A tyrosine on one strand of the target sits against the heavy chain of an antibody Fv, while a basic loop elsewhere on its surface meets the light chain. The target is a cyclic-phosphate processing receiver domain-containing protein from Aliarcobacter, possibly just one domain of it. Every structure and binding effect described here is computed, and none has been measured.

Target: MKNKLYLDDVRKLPDDSYFLVRSYEEAVNHVKENGIPSFISFDHDLGLDENNQLAKTGFDFAKWLVEMDIDNIFLFPKNFSFYVHSSNSVGKENIHSYLTNYLKFKNTK

Starting design: VH: QVQLQQSGAELVRPGTSVKISCKASGYNFTISEMGWVKQRPGHGLEWIGDIQAQLLQANYNEKFKGKATLTADTSSSTAYMQLSSLTSEDSAVYFCATEYSGNVYWGQGTTLTVSS VL: DIQMTQSSSSFSVSLGDRTTITCKASEDIRNRLAWFQQKPGNAPRLLISGASTLQTGVPSRFSGSGSGKDYTLSITSLQTEDVATYYCQQDFSFQRTFGGGTKLEIK

Modelled complex:
């Protein structure tokens, strides 16, 4: 069972140990079906949706994951870790800081 | 300003190893990748690999597996590339490079000469 | 691995002319293409990312186009400072690859 998620609207998978999702919606659906994976690699910019409007971002997905964990709907696994592979440096910092701060606070409670 | 400063030129004998450094400043090194590129005259640019400083995980061009070893030290914001079992084919200019805010920043290059 | 082919290794162009450098990928790279400029003794410089996005500070006489496997760098009104070697690079795959380079010279 693949337990590593790669969120990227364009690029090829790094290797076949990842499950690929191409959008916020695909990422959310994957979690609804399988729970939060032990590892997620995020892109920030996910292009346009089917209506040619700006798609929800990898940061939107990170926020959704935290909301799910706060509400005890889908929990981060004990060994959860992540990477942000985006070339958008603001988005990279935002996702990294948001998740790092949440996981650090949760684990030191 | 993003800056990458590489270690100086090396003249070494075949069969030895060398370690080239790339010190980064002006951005968050820990969450970034550092790439490495080889350039020989007449051979253009070859991607060697990159390292994710946060995870200390490297991805290599298959051609360079066993030749290059990429490491990083987040406390000093420095990436390293070790080249082993050197031959004359390893004589080249080696660059480190990183992507930041949609641009690519390069070190100045390190000339390696492998001479018998 | 994705092979990147630049069909011309070098050619000469007159000042003020338009020139076109081509790059062909062995498979669809979905616009994950960059163009780099390199002058002798210097590191490469990013000109264009995403096939067509001009980097800040790059003169507007540079432009990129293409899709799928076929990509083009165009330089209008060639200047003396444009004498360089130009490389395409794909990052659609984590196994990044460069084209062989195209050296641009003045007649």
């Amino acid at each position: 069972m693949k337990n590593k998620l790669y969120l990227d609207d364009v690029r090829k998978l790094p290797d076949d140990s990842y499950f690929l999702v191409r959008s916020y919606e695909e990422a959310v659906n994957h979690v609804k079906e399988n729970g939060i994976p032990s590892f997620i690699s995020f892109d920030h910019d996910l292009g346009l949706d089917e209506n040619n409007q700006l798609a929800k971002t990898g940061f939107d997905f990170a926020k959704w994951l935290v909301e799910m964990d706060i509400d005890n709907i889908f929990l981060f696994p004990k060994n959860f870790s992540f990477y942000v592979h985006s070339s958008n440096s603001v988005g990279k910092e935002n996702i990294h800081s948001y998740l790092t701060n949440y996981l650090k606070f949760k684990n030191t409670k | 300003q993003v800056q990458l400063q590489q270690s100086g030129a090396e003249l070494v004998r075949p069969g030895t190893s060398v370690k080239i450094s790339c010190k980064a400043s002006g951005y968050n090194f820990t969450i970034s990748e550092m790439g490495w590129v080889k350039q020989r005259p007449g051979h253009g640019l070859e991607w060697i690999g990159d390292i994710q400083a946060q995870l200390l995980q490297a991805n290599y061009n298959e051609k360079f597996k066993g030749k290059a070893t990429l490491t990083a030290d987040t406390s000093s914001s420095t990436a390293y590339m070790q080249l082993s079992s050197l031959t004359s084919e390893d004589s080249a200019v080696y660059f480190c490079a990183t992507e930041y805010s949609g641009n690519v920043y390069w070190g100045q290059g390190t000339t390696l000469t492998v001479s018998s | 691995d994705i092979q990147m082919t630049q069909s011309s290794s070098s050619f000469s162009v007159s000042l003020g002319d338009r020139t076109t450098i081509t790059c062909k990928a062995s498979e669809d790279i979905r616009n994950r293409l960059a163009w780099f400029q390199q002058k002798p003794g210097n590191a490469p410089r990013l000109l264009i990312s995403g096939a067509s996005t001009l980097q800040t500070g790059v003169p507007s006489r540079f432009s990129g186009s293409g899709s799928g496997k076929d990509y083009t760098l165009s330089i209008t009104s060639l200047q003396t400072e444009d004498v360089a070697t130009y490389y395409c690079q794909q990052d659609f795959s984590f196994q990044r690859t460069f084209g062989g380079g195209t050296k641009l010279e003045i007649k």

Residues are numbered sequentially along each chain, not by an antibody scheme. Binder residues are marked heavy or light. Each mutant is built on the best design so far and compared with it.

## Mutant 1

Q: Heavy I31 packs against target K92, E93 and H96, and light E27 forms a salt bridge with target K12. What does heavy I31->V + light E27->N do?

A: It is predicted to weaken binding greatly, and no reliable complex emerges. Valine offers less surface and asparagine has no charge, so either could be responsible.

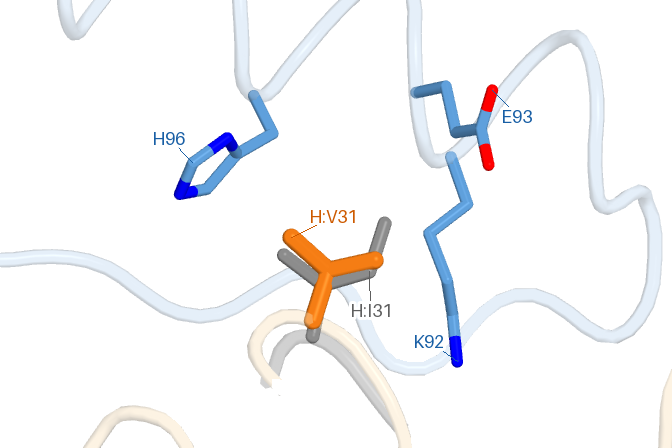
Heavy I31->V beside target K92, E93 and H96, with the old side chain gray, the new one orange and target residues blue. Only one of the repeated predictions is pictured each time, with dashes for its possible hydrogen bonds; the discussion ignores those that don't recur across predictions.

## Mutant 2

Q: Heavy S101 grazes target S87 and S89. Light F92 lies against target V10, R11 and K12, sharing a backbone hydrogen bond with K12. How does heavy S101->K + light F92->P fare?

A: This mutant is predicted to bind far worse, with its placement uncertain. Proline lacks both an aromatic ring and a backbone NH, a plausible cause, though the lysine may contribute.

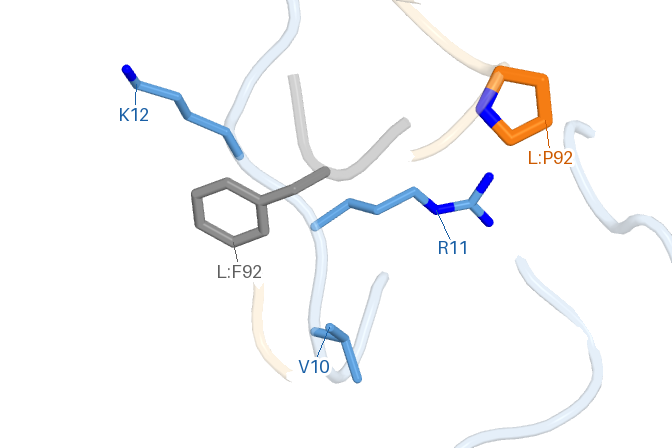
Light F92->P, laid onto the earlier design's pose, near target V10, R11 and K12.

## Mutant 3

Q: Heavy S101 hardly meets the target, and light S93 only brushes target K12. What follows from heavy S101->Y + light S93->F?

A: Predicted binding is about unchanged. The tyrosine contacts target S89 and V90, and the phenylalanine target K12 and P14. Losses elsewhere, including heavy N28's hydrogen bond to target E93, may offset these gains.

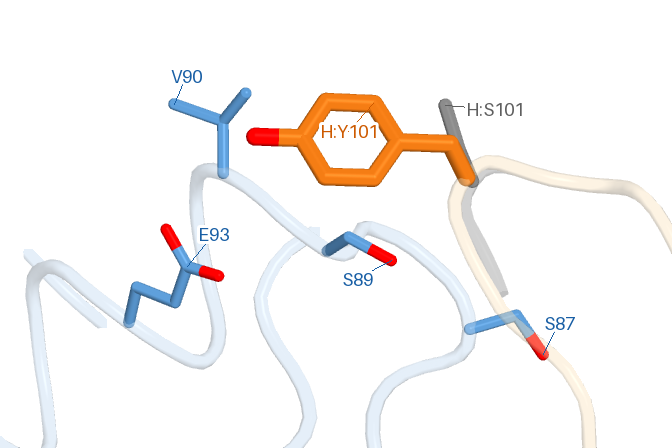
Heavy S101->Y with target S87, S89, V90 and E93.

## Mutant 4

Q: Heavy E99 rests against target S87. Light R30 packs against target V10 and hydrogen-bonds to its backbone, close to the like-charged target R22. What about heavy E99->R + light R30->Y?

A: Binding is predicted to weaken sharply. Without a dependable structure, the charge reversal and the new ring cannot be judged separately here.

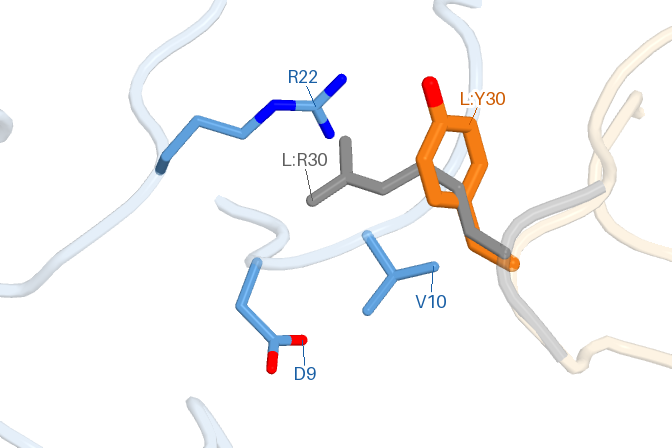
Light R30->Y near target D9, V10 and R22.

## Mutant 5

Q: Light R30 still holds target V10, and heavy S101 skims target S87 and S89. What happens with heavy S101->D + light R30->Y?

A: The pair is predicted to bind about as well. Heavy D101 makes a backbone hydrogen bond with target S87, while the tyrosine nearly loses touch with target V10. Since light R30->Y is tolerated here, heavy E99->R is the likelier problem in mutant 4.

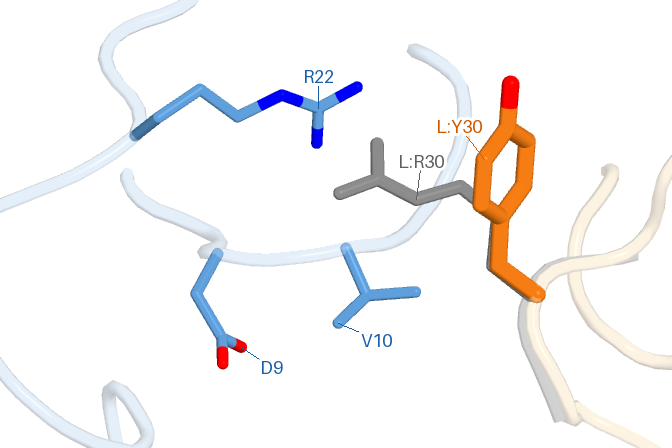
Light R30->Y in this mutant, beside target D9, V10 and R22.

## Mutant 6

Q: Heavy I31 sits against the target helix carrying K92, E93 and H96, and heavy Y100 against target S89. What does heavy I31->Q + heavy Y100->T do?

A: Much worse binding is predicted, with no trustworthy arrangement of the complex. Both replacements of heavy I31 have fared badly, hinting that its nonpolar shape matters, but each came with another edit.

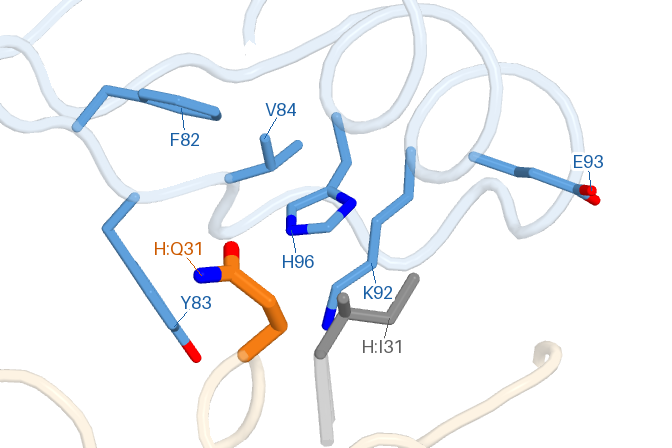
Heavy I31->Q among target F82, Y83, V84, K92, E93 and H96.

## Mutant 7

Q: Light F94 packs against target P14, and heavy S101 makes only glancing contact. How does heavy S101->D + light F94->W compare?

A: It is predicted to strengthen binding and becomes the best design so far. The aspartate hydrogen-bonds to target S89. The tryptophan stays on target P14 and bonds to target Y6, using a polar group that phenylalanine lacks. Either edit, or both, may explain the gain.

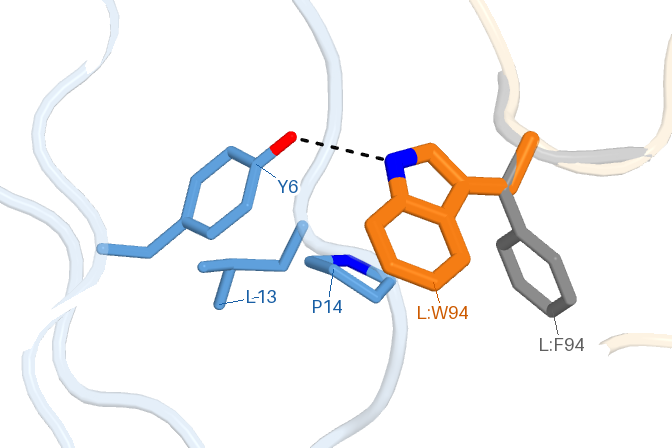
Light F94->W beside target Y6, L13 and P14.

## Mutant 8

Q: Heavy S32 grazes target Y83 and K92, while heavy D101 hydrogen-bonds to target S89. What comes of heavy S32->A + heavy D101->G?

A: The mutant is predicted to bind worse. Alanine makes the same faint contacts, and glycine bonds to target S89 through backbone. Losing the aspartate side chain or loosening the loop may be the cost, though the alanine cannot be excluded.

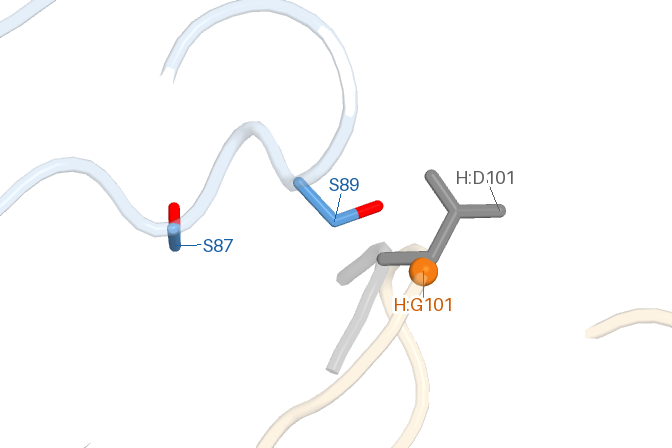
Heavy D101->G near target S87 and S89.

## Mutant 9

Q: Heavy A53 has no lasting target contact, and heavy G102 just reaches target S87. What does heavy A53->I + heavy G102->M change?

A: Binding is predicted to strengthen, so both edits carry forward. The methionine packs against target S87 and N88 and shares a backbone hydrogen bond with S87, although heavy D101 loses its bond to target S89. Filling space beside this loop probably helps. The isoleucine stays off the target, so any role is unexplained.

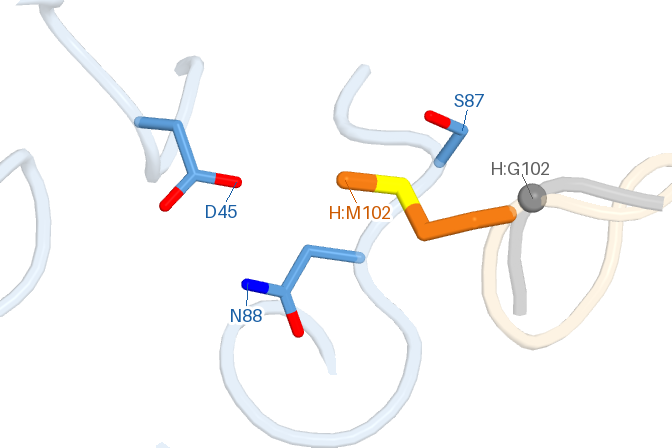
Heavy G102->M with target D45, S87 and N88.

## Mutant 10

Q: Heavy Q52 leans on target Y83, and heavy Y100 on target S89. Where does heavy Q52->K + heavy Y100->H lead?

A: Little change in binding is predicted, and neither edit is kept. Both new residues retain the same partners, perhaps because one long side chain replaces another and a ring replaces a ring.

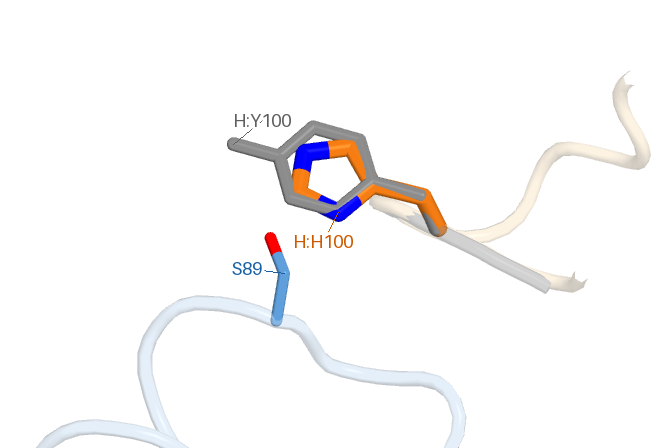
Heavy Y100->H beside target S89.

## Mutant 11

Q: Heavy Q54 hydrogen-bonds to the backbone of target F82 and touches target Y83. Light R32 packs against target V10 and the like-charged R11. How does heavy Q54->F + light R32->E fare?

A: It is predicted to bind far worse. The phenylalanine gives up the strand contacts for target H96, and heavy D101 loses its backbone bond with target S87. The glutamate still touches target V10 and R11 but forms no salt bridge, so the opposite charge seems to bring little reward.

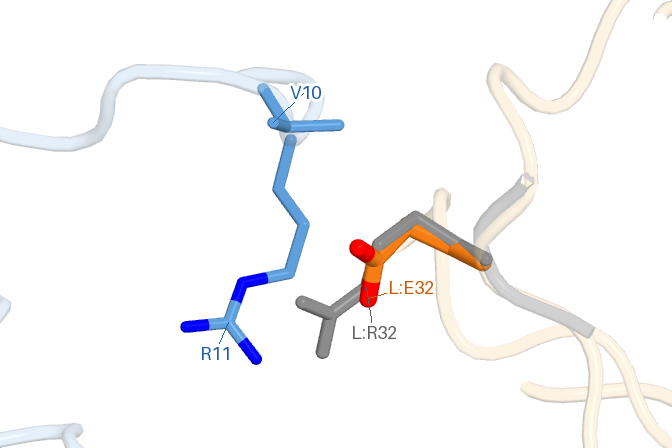
Light R32->E next to target V10 and R11.

## Mutant 12

Q: Heavy Q52 contacts target Y83, and light F92 lines target V10, R11 and K12. What follows from heavy Q52->Y + light F92->W?

A: A large weakening of binding is predicted, and the model finds no convincing fit. Either bulkier side chain could crowd the interface.

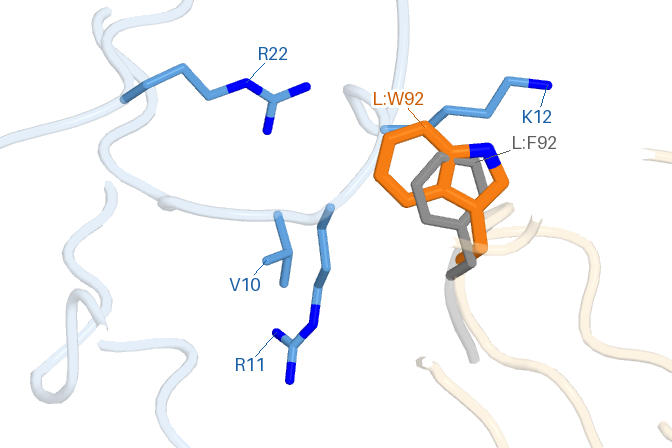
Light F92->W near target V10, R11, K12 and R22.

## Mutant 13

Q: Heavy E33 hydrogen-bonds to target Y83, and heavy M102 lies along target S87 and N88. What does heavy E33->D + heavy M102->Y do?

A: This pair is predicted to bind better and becomes the best design so far. The shorter acid keeps its bond to target Y83 and packs against it. The tyrosine preserves the methionine's contacts and adds a hydrogen bond to target D45, while heavy E99 now bonds to target S87. The tyrosine's hydroxyl plausibly helps, but the edits share the credit.

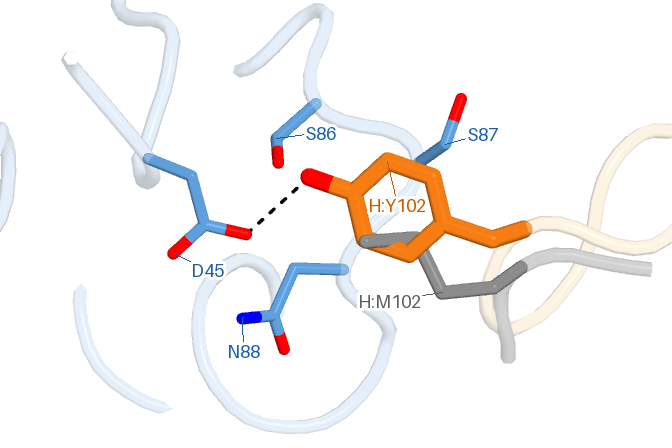
Heavy M102->Y with target D45, S86, S87 and N88.

## Mutant 14

Q: Heavy Q54 bonds to the backbone of target F82, and light F92 covers target V10, R11 and K12. What about heavy Q54->Y + light F92->Y?

A: Predicted binding holds roughly level, so the edits are dropped. Heavy Y54 trades its hydrogen bond for packing against target F82, Y83 and H96, and heavy D101 bonds to target S89 again. Light Y92 keeps its backbone bond with target K12 but leaves V10, and light W94 slips off target P14. Gains and losses may cancel.

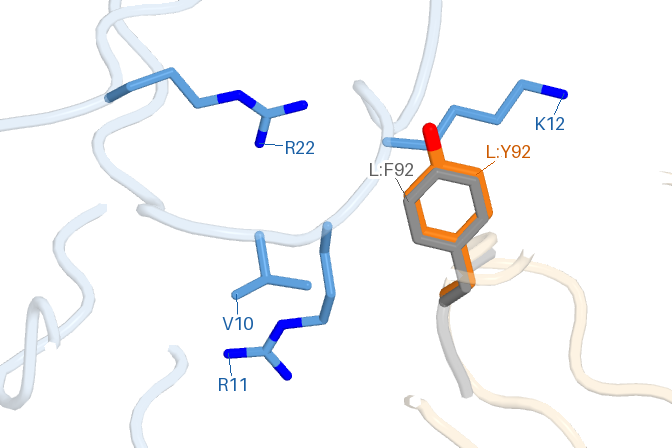
Light F92->Y beside target V10, R11, K12 and R22.

## Mutant 15

Q: Heavy Q54 and light R30 hydrogen-bond to the backbones of target F82 and V10, respectively. What happens with heavy Q54->Y + light R30->K?

A: The mutant is predicted to bind about equally well and is not kept. Both bonds disappear, but the tyrosine packs against target Y83 and H96, and the lysine against target V10. A ring thus seems acceptable at heavy 54, which casts suspicion on light R32->E in mutant 11 without proving it responsible.

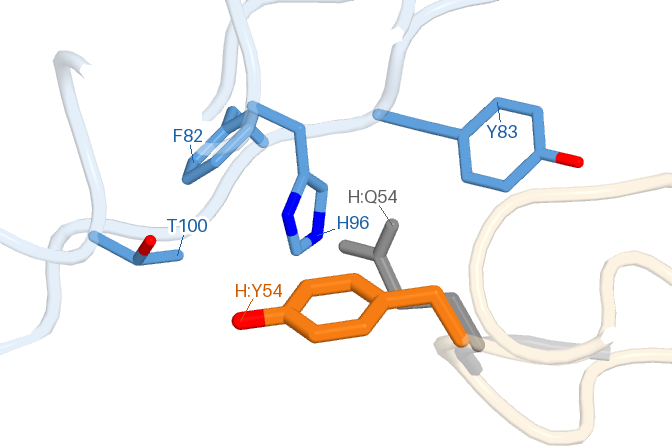
Heavy Q54->Y near target F82, Y83, H96 and T100.

## The resulting design

Mutant 13 is the best overall and is predicted to bind far better than the start, in a confidently modelled complex. It carries heavy E33->D + A53->I + S101->D + G102->Y and light F94->W.

Final design: VH: QVQLQQSGAELVRPGTSVKISCKASGYNFTISDMGWVKQRPGHGLEWIGDIQIQLLQANYNEKFKGKATLTADTSSSTAYMQLSSLTSEDSAVYFCATEYDYNVYWGQGTTLTVSS VL: DIQMTQSSSSFSVSLGDRTTITCKASEDIRNRLAWFQQKPGNAPRLLISGASTLQTGVPSRFSGSGSGKDYTLSITSLQTEDVATYYCQQDFSWQRTFGGGTKLEIK

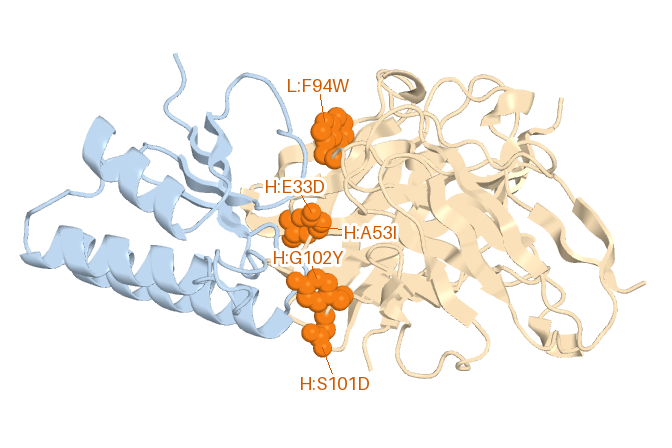
The whole final complex, with the target pale blue, the binder pale orange and side chains that differ from the start as orange spheres.

Because edits came in pairs, these lessons are inferences. The predictions favor surrounding target Y83 with an aspartate at heavy 33, a long side chain at heavy 52 and leucine at heavy 55, with isoleucine at heavy 31 against the nearby helix. Along target S87 to S89, they favor acids at heavy 99 and 101, a ring at heavy 100, and a tyrosine at heavy 102 that reaches target D45.

At the basic loop, they favor light E27 paired with target K12, light R32 left in place, a phenylalanine-sized ring at light 92, and tryptophan at light 94 over target P14. Heavy 54 and light 30 appear more forgiving.

The changes to avoid are those associated with much weaker predicted binding: reversing the charge at heavy 99 or light 32, replacing heavy I31 or light E27, and putting proline or tryptophan at light 92. Tyrosine at heavy 52, threonine at heavy 100 and lysine at heavy 101 also deserve caution.